A surface that mixes exposed strand edges, greasy side chains and acidic loops poses a threefold chemical problem. A binder must satisfy backbone hydrogen-bonding groups, cover nonpolar patches and accommodate negative charge, all from one fold. The site here belonged to the anaphase-promoting complex subunit 4-like WD40 domain-containing protein of Plectus sambesii, and the binder was a 68-residue minibinder.

Target sequence: MSVVAGLATERHAPWEVSHALWNPRMDLLALASVDGQVALERALVSVWKKTWQVALADQESASGRGANKSVEALAWSPDGRVLAVGTADGFVFLLDTETGEVRHSFRTNN

Starting binder: MKKLPSPGFIISKSPDFLALIDRKDNTIYIYQAILIGNESVFKDKKGEEVARFKKKDDKDLIEYIPSQ

All structures and outcomes below were computed predictions, and none was measured at the bench. Each step made several changes to the parent, the best design up to that point, and was compared with it.

## Step 1: I21L + T27S + Q32V

I21L + T27S + Q32V was predicted to be deleterious and was discarded. In the parent, Ile21 packed against target Val17 and Thr27 against target Glu10, while Gln32 lay on target Gly6 and Leu7, pairing with the latter's backbone. The variant could not be docked with confidence, so no single change could be blamed.

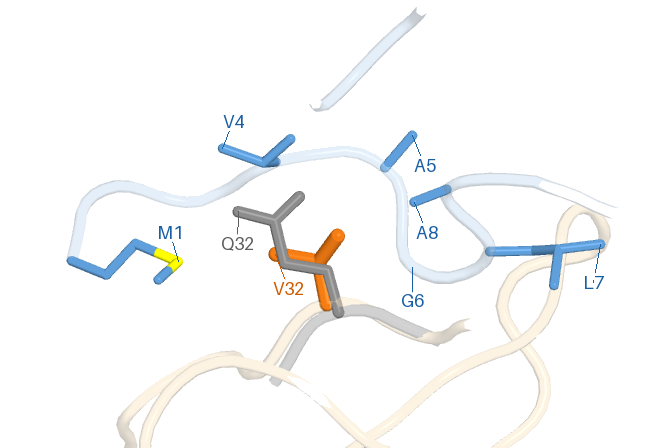
Q32V beside target Val4, Gly6, Leu7 and Ala8, with the old side chain in gray, the new one in orange and target residues in blue. Here and below, any dashes link polar atoms that lie close in one sampled model; the text follows the consensus of the predictions, so the two can differ.

## Step 2: D25T + Q32K

D25T + Q32K was predicted to be neutral, so the parent stayed. Asp25 had hydrogen-bonded through its backbone to target His12, which Thr25 only grazed. Lys32 paired with the backbone of target Gly6 instead of Leu7, and binder Asn26 lost its packing on target Glu16. These peripheral contacts apparently had some latitude.

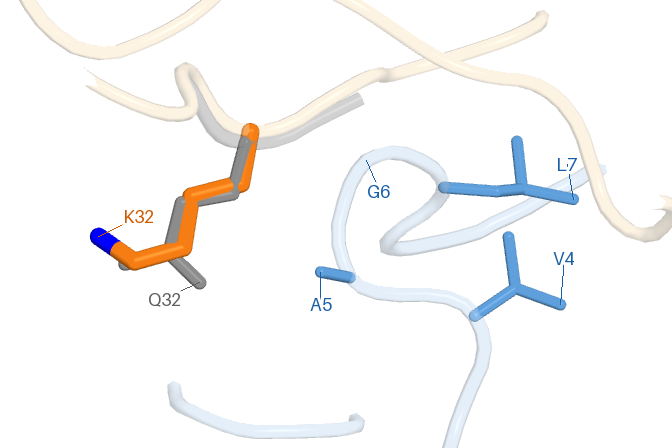
Q32K with target Val4, Ala5, Gly6 and Leu7.

## Step 3: K13R + K43A

K13R + K43A ranked level with the parent and was not kept. Arg13, like the lysine before it, merely brushed target Trp22. Binder position 43 went from a faint contact with target Ala8 to equally faint ones spanning Val4 to Ala8. Binder Asp44 gained a backbone hydrogen bond with target Gly6, while binder Asn26 again left target Glu16. Neither lysine seemed to contribute much.

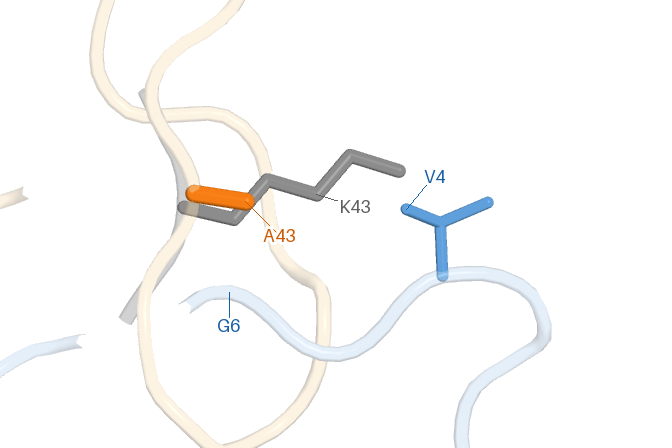
K43A near target Val4 and Gly6.

## Step 4: S12R + A19V

S12R + A19V ranked lower and was dropped. Binder Ser12 had hydrogen-bonded to the backbone of target Ala20 and Trp22, and binder Ala19 had nestled against target Trp22 and Leu29. No reliable complex emerged for the variant. Both changes enlarged small residues close to the target, so crowding was a plausible cause, as was removal of the serine hydroxyl.

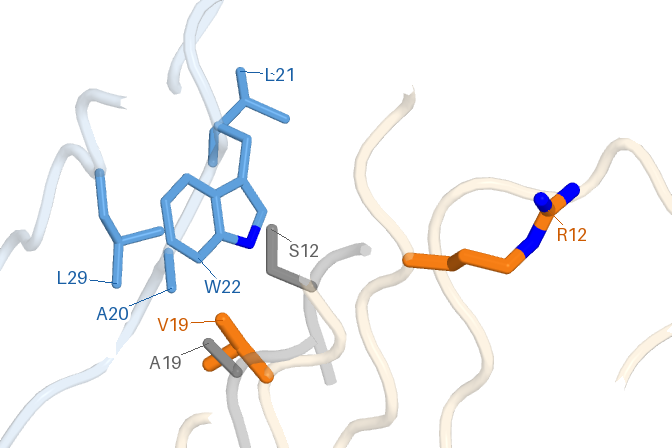
S12R and A19V, laid onto the earlier design's pose, with target Ala20, Leu21, Trp22 and Leu29.

## Step 5: S14Y + L18F + T27H

The prediction for S14Y + L18F + T27H was deleterious, leaving the parent in place. Ser14 had packed on target Trp22, Leu18 had scarcely reached it, and Thr27 had rested on target Glu10. With three rigid rings introduced together, the binding mode became uncertain, and the old contacts did not reveal which mattered.

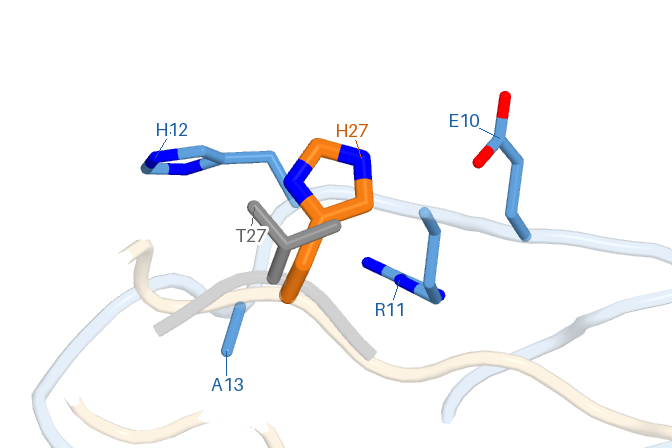
T27H alongside target Glu10, Arg11, His12 and Ala13.

## Step 6: I28L + I30F + K43E

I28L + I30F + K43E ranked below the parent and was set aside. Binder Ile28 and Ile30 had paired with the backbone of target Arg11 and Thr9, their side chains covering target Ala13, Trp22 and Trp48. Binder Lys43 had been marginal. The variant had no dependable placement. Beta-branched residues favor strands, so losing both isoleucines may have disturbed the pairing as well as the packing.

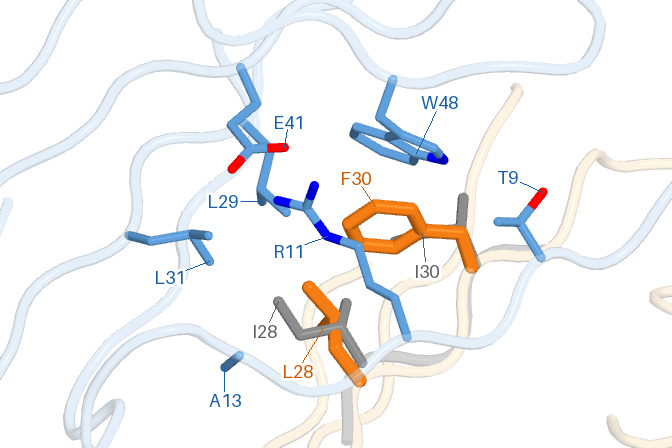
I30F and I28L among target Thr9, Arg11, Ala13, Leu29, Leu31 and Trp48.

## Step 7: F17L + D44R

F17L + D44R was predicted to be deleterious and went no further. Binder Phe17 had packed against target Trp22, Asp27 and Ala43, whereas binder Asp44 had only skimmed target Ala8. Without a trustworthy structure, the effect of the smaller hydrophobe could not be separated from that of the charge reversal.

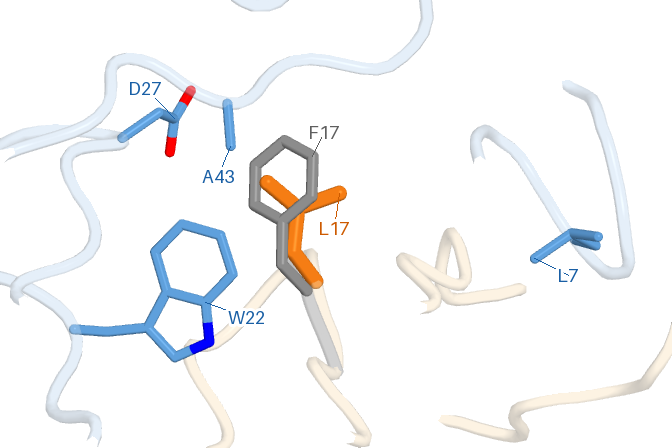
F17L with target Leu7, Trp22, Asp27 and Ala43.

## Step 8: L20F + N26G

The parent outranked L20F + N26G and was retained. Leu20 had made no lasting target contact. Asn26 had paired with the backbone of target Ala13, hydrogen-bonded to that of Trp15 and Val17, and packed on Glu16. The variant's position was unresolved. Glycine may have loosened the start of the pairing strand, or Phe20 may have strained the binder's own fold.

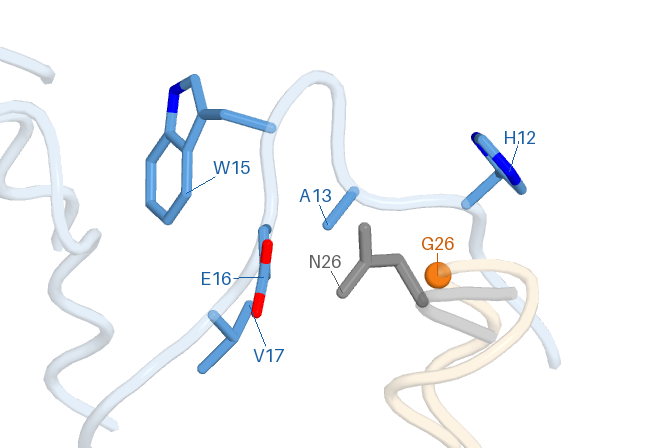
N26G beside target His12, Ala13, Trp15, Glu16 and Val17.

## Step 9: F17I + D60E

F17I + D60E ranked lower and was not adopted. It replaced the ring that lay on target Trp22, Asp27 and Ala43, and lengthened an acidic binder residue with no consistent target contact. No convincing complex was obtained, and the contacts could not settle why.

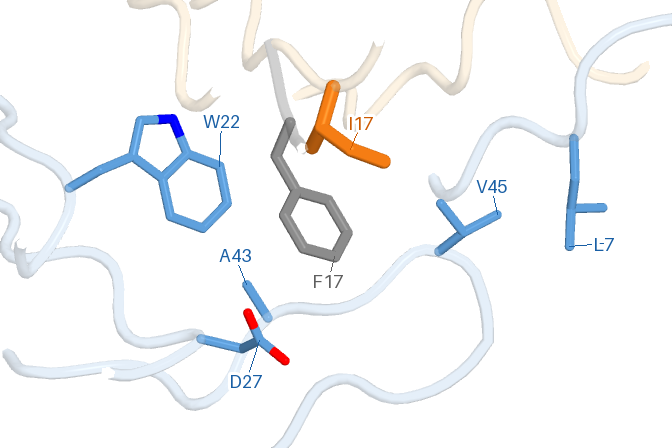
F17I with target Leu7, Trp22, Asp27, Ala43 and Val45.

## Step 10: K13H + N26K + T27I

K13H + N26K + T27I was predicted to be beneficial and became the parent. His13 remained at the fringe of target Trp22, and Ile27 only grazed target Glu10 and Arg11. Lys26 kept the backbone pairing with target Ala13 and packed on Trp15, giving up the asparagine's other contacts.

Binder Arg23 now packed on target Glu16 and hydrogen-bonded to the Val17 backbone, and binder Ile28 reached target Leu31. Binder Ser12 and Asp25 each lost a hydrogen bond, and binder Ile30 left target Trp48. Added positive charge near an acidic loop, or isoleucine's preference for strands, might explain the net gain.

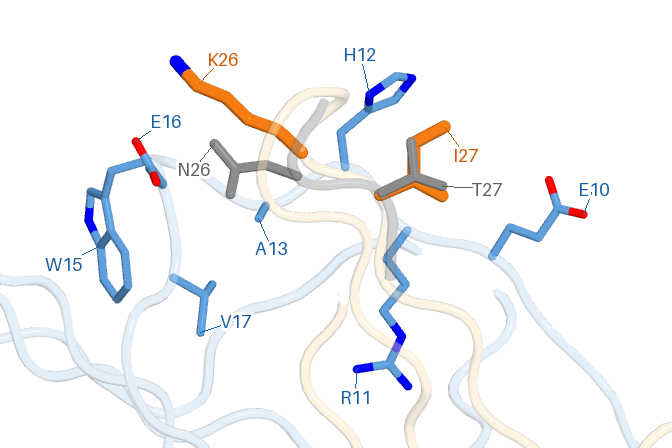
N26K and T27I along the target stretch from Glu10 to Val17.

## Step 11: K26P + Q32H

K26P + Q32H ranked far lower and was rejected. Pro26 and His32 kept their backbone bonds to target Ala13 and Leu7, but packing was lost on target Trp15 at one end and on Leu7 and Leu44 at the other. Binder Arg23 also let go of target Glu16 and Val17, although binder Ile30 regained target Trp48. Backbone pairing alone was apparently not enough, and proline's rigidity may have displaced the neighboring binder loop.

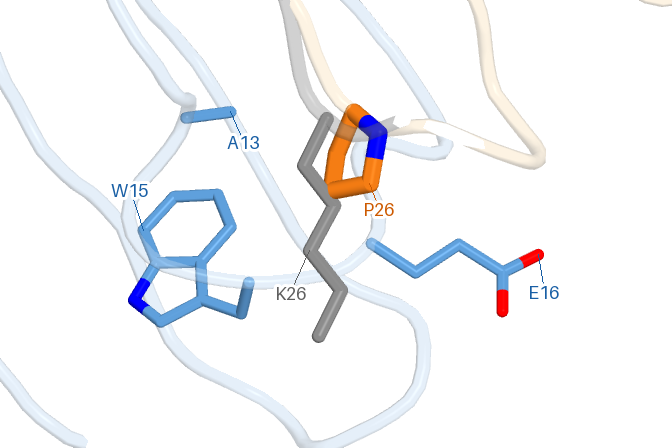
K26P near target Ala13, Trp15 and Glu16.

## Step 12: I10L + F17L + Q32H

A deleterious effect was predicted for I10L + F17L + Q32H, and the parent stood. Leu10 preserved the packing on target Val17 and Ser18. Leu17 held target Trp22 and Asp27 but lost Ala43 and Leu44, while His32 surrendered both the backbone bond and the packing at target Leu7. The cost probably lay at this end of the interface, where both changes withdrew from target Leu44.

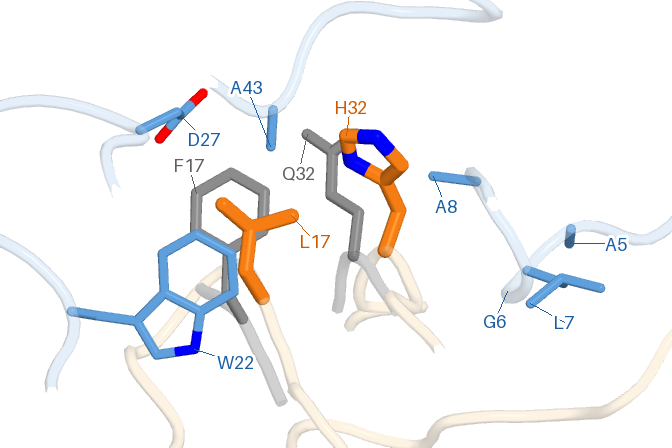
F17L and Q32H with target Gly6, Leu7, Trp22, Asp27 and Ala43.

## Step 13: I10V + S14R

I10V + S14R ranked higher, and both changes were carried forward. The shorter Val10 packed on target Ser18, His19 and Ala20, where isoleucine had covered Val17 and Ser18. Arg14 kept the serine's contact with target Trp22, added hydrogen bonds to the backbone of target Asn23 and Met26, and formed a salt bridge with target Asp27. Binder Ser12 switched a hydrogen bond from the backbone of target Ala20 to that of Trp22, and binder Arg23 gained target Ser18.

Arginine suited this spot, since its long stem can lie on a tryptophan while its charged tip meets carbonyls and a carboxylate. It was the likelier source of the gain, although it was never tested without Val10.

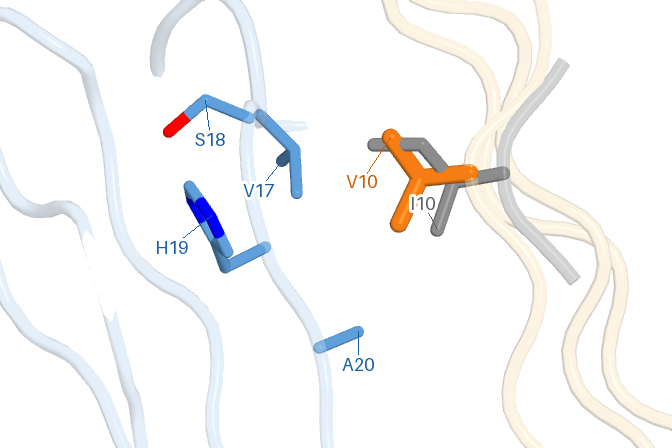
I10V against target Val17, Ser18, His19 and Ala20.

## Step 14: A19F + I30M + K45H

A19F + I30M + K45H was predicted to be strongly deleterious and was abandoned. Phe19 extended beyond target Trp22 and Leu29 to Ala43 and Trp48. Met30 kept its pairing with target Thr9 and added Ala8, Val45 and Trp48, but left Trp22. Binder His45 lost the lysine's packing on target Ala8.

Despite the broader nonpolar contact, binder Ser12 lost its backbone bond to target Trp22, and binder Arg14 lost its bonds to target Asn23 and Met26. The extra bulk may have pried the binder's first strand away.

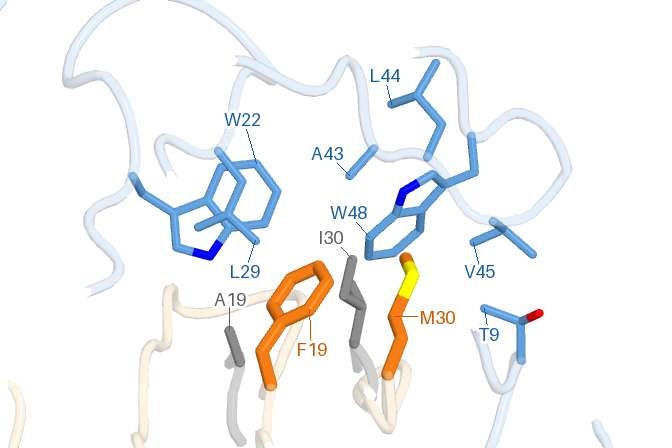
I30M and A19F among target Thr9, Trp22, Leu29, Ala43, Val45 and Trp48.

## Step 15: L18Y + I21M + I30W

L18Y + I21M + I30W ranked far below the parent, which was kept. Leu18 had been barely involved, Ile21 had covered target Val17, and Ile30 had fitted among target Thr9, Trp22 and Leu44. The variant could not be placed reliably. Tryptophan probably overfilled the space at binder position 30, consistent with the phenylalanine and methionine variants, though each carried other changes.

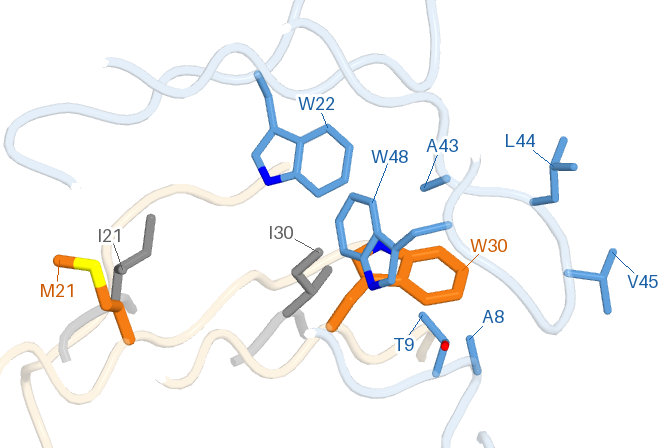
I30W and I21M, with target residues including Thr9, Trp22, Leu44 and Trp48.

## Step 16: F17I + P66K

F17I + P66K was predicted to be beneficial and was adopted. Ile17 kept target Trp22 and Leu44 while releasing Asp27 and Ala43. Neither residue at binder position 66 made a lasting target contact. Binder Ile28 gained packing on target Arg11 and Trp48, and binder Ile30 on target Val45, suggesting that the pairing strand had settled closer.

F17I had also appeared in the lower-ranked variant of step 9, with another partner and before Arg14 engaged target Asp27. Its effect may therefore have depended on context, or Lys66 may have helped through the binder's helix.

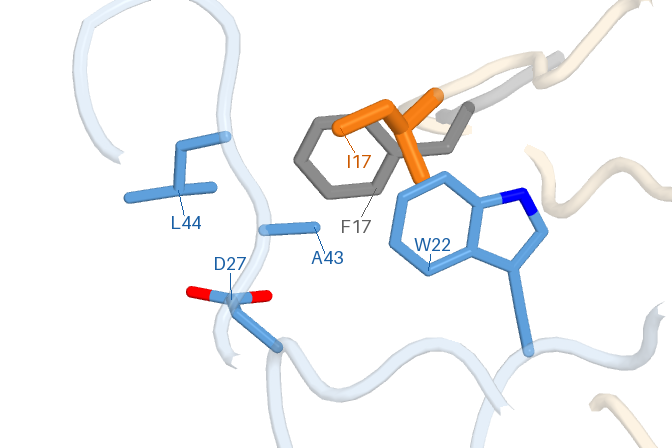
F17I with target Trp22, Asp27, Ala43 and Leu44.

## The resulting design

The best design was that of step 16, carrying I10V + K13H + S14R + F17I + N26K + T27I + P66K. It ranked far higher than the start, and its interface was predicted with confidence.

Final binder: MKKLPSPGFVISHRPDILALIDRKDKIIYIYQAILIGNESVFKDKKGEEVARFKKKDDKDLIEYIKSQ

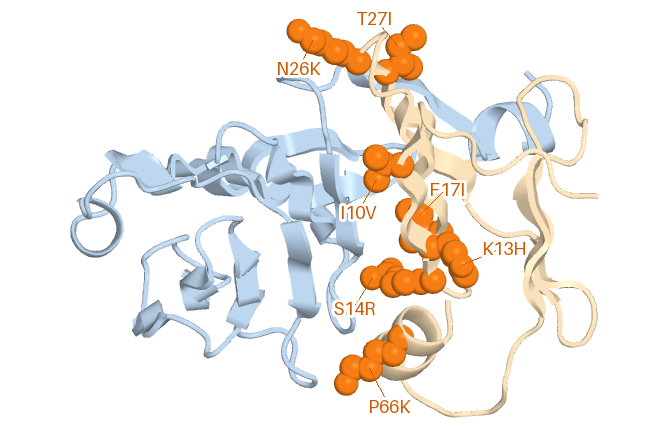
The whole final complex, with the target in pale blue, the binder in pale orange and side chains that differ from the start as orange spheres.

The predictions favored a binder strand whose positions 26, 28, 30 and 32 paired with the backbone of target Ala13, Arg11, Thr9 and Leu7. Along it, they preferred lysine at 26, isoleucine at 28 and 30, and glutamine at 32, side chains that also packed against the target. Around target Trp22 they favored compact binder residues: Ser12 for hydrogen bonding, and Ile17, Ala19 and Ile30 for nonpolar packing. Binder Val10 and Ile21 covered the target stretch from Val17 to Ala20. At the acidic loops, long cationic side chains were preferred, with binder Arg14 meeting target Asp27 and binder Arg23 meeting target Glu16.

The predictions disfavored designs with larger residues at binder positions 12, 19 or 30, glycine or proline at 26, or histidine at 32, although none of these was tested alone. Overall, they favored intact strand pairing, a snug fit around target Trp22 and complementary charge at the rim over added hydrophobic bulk.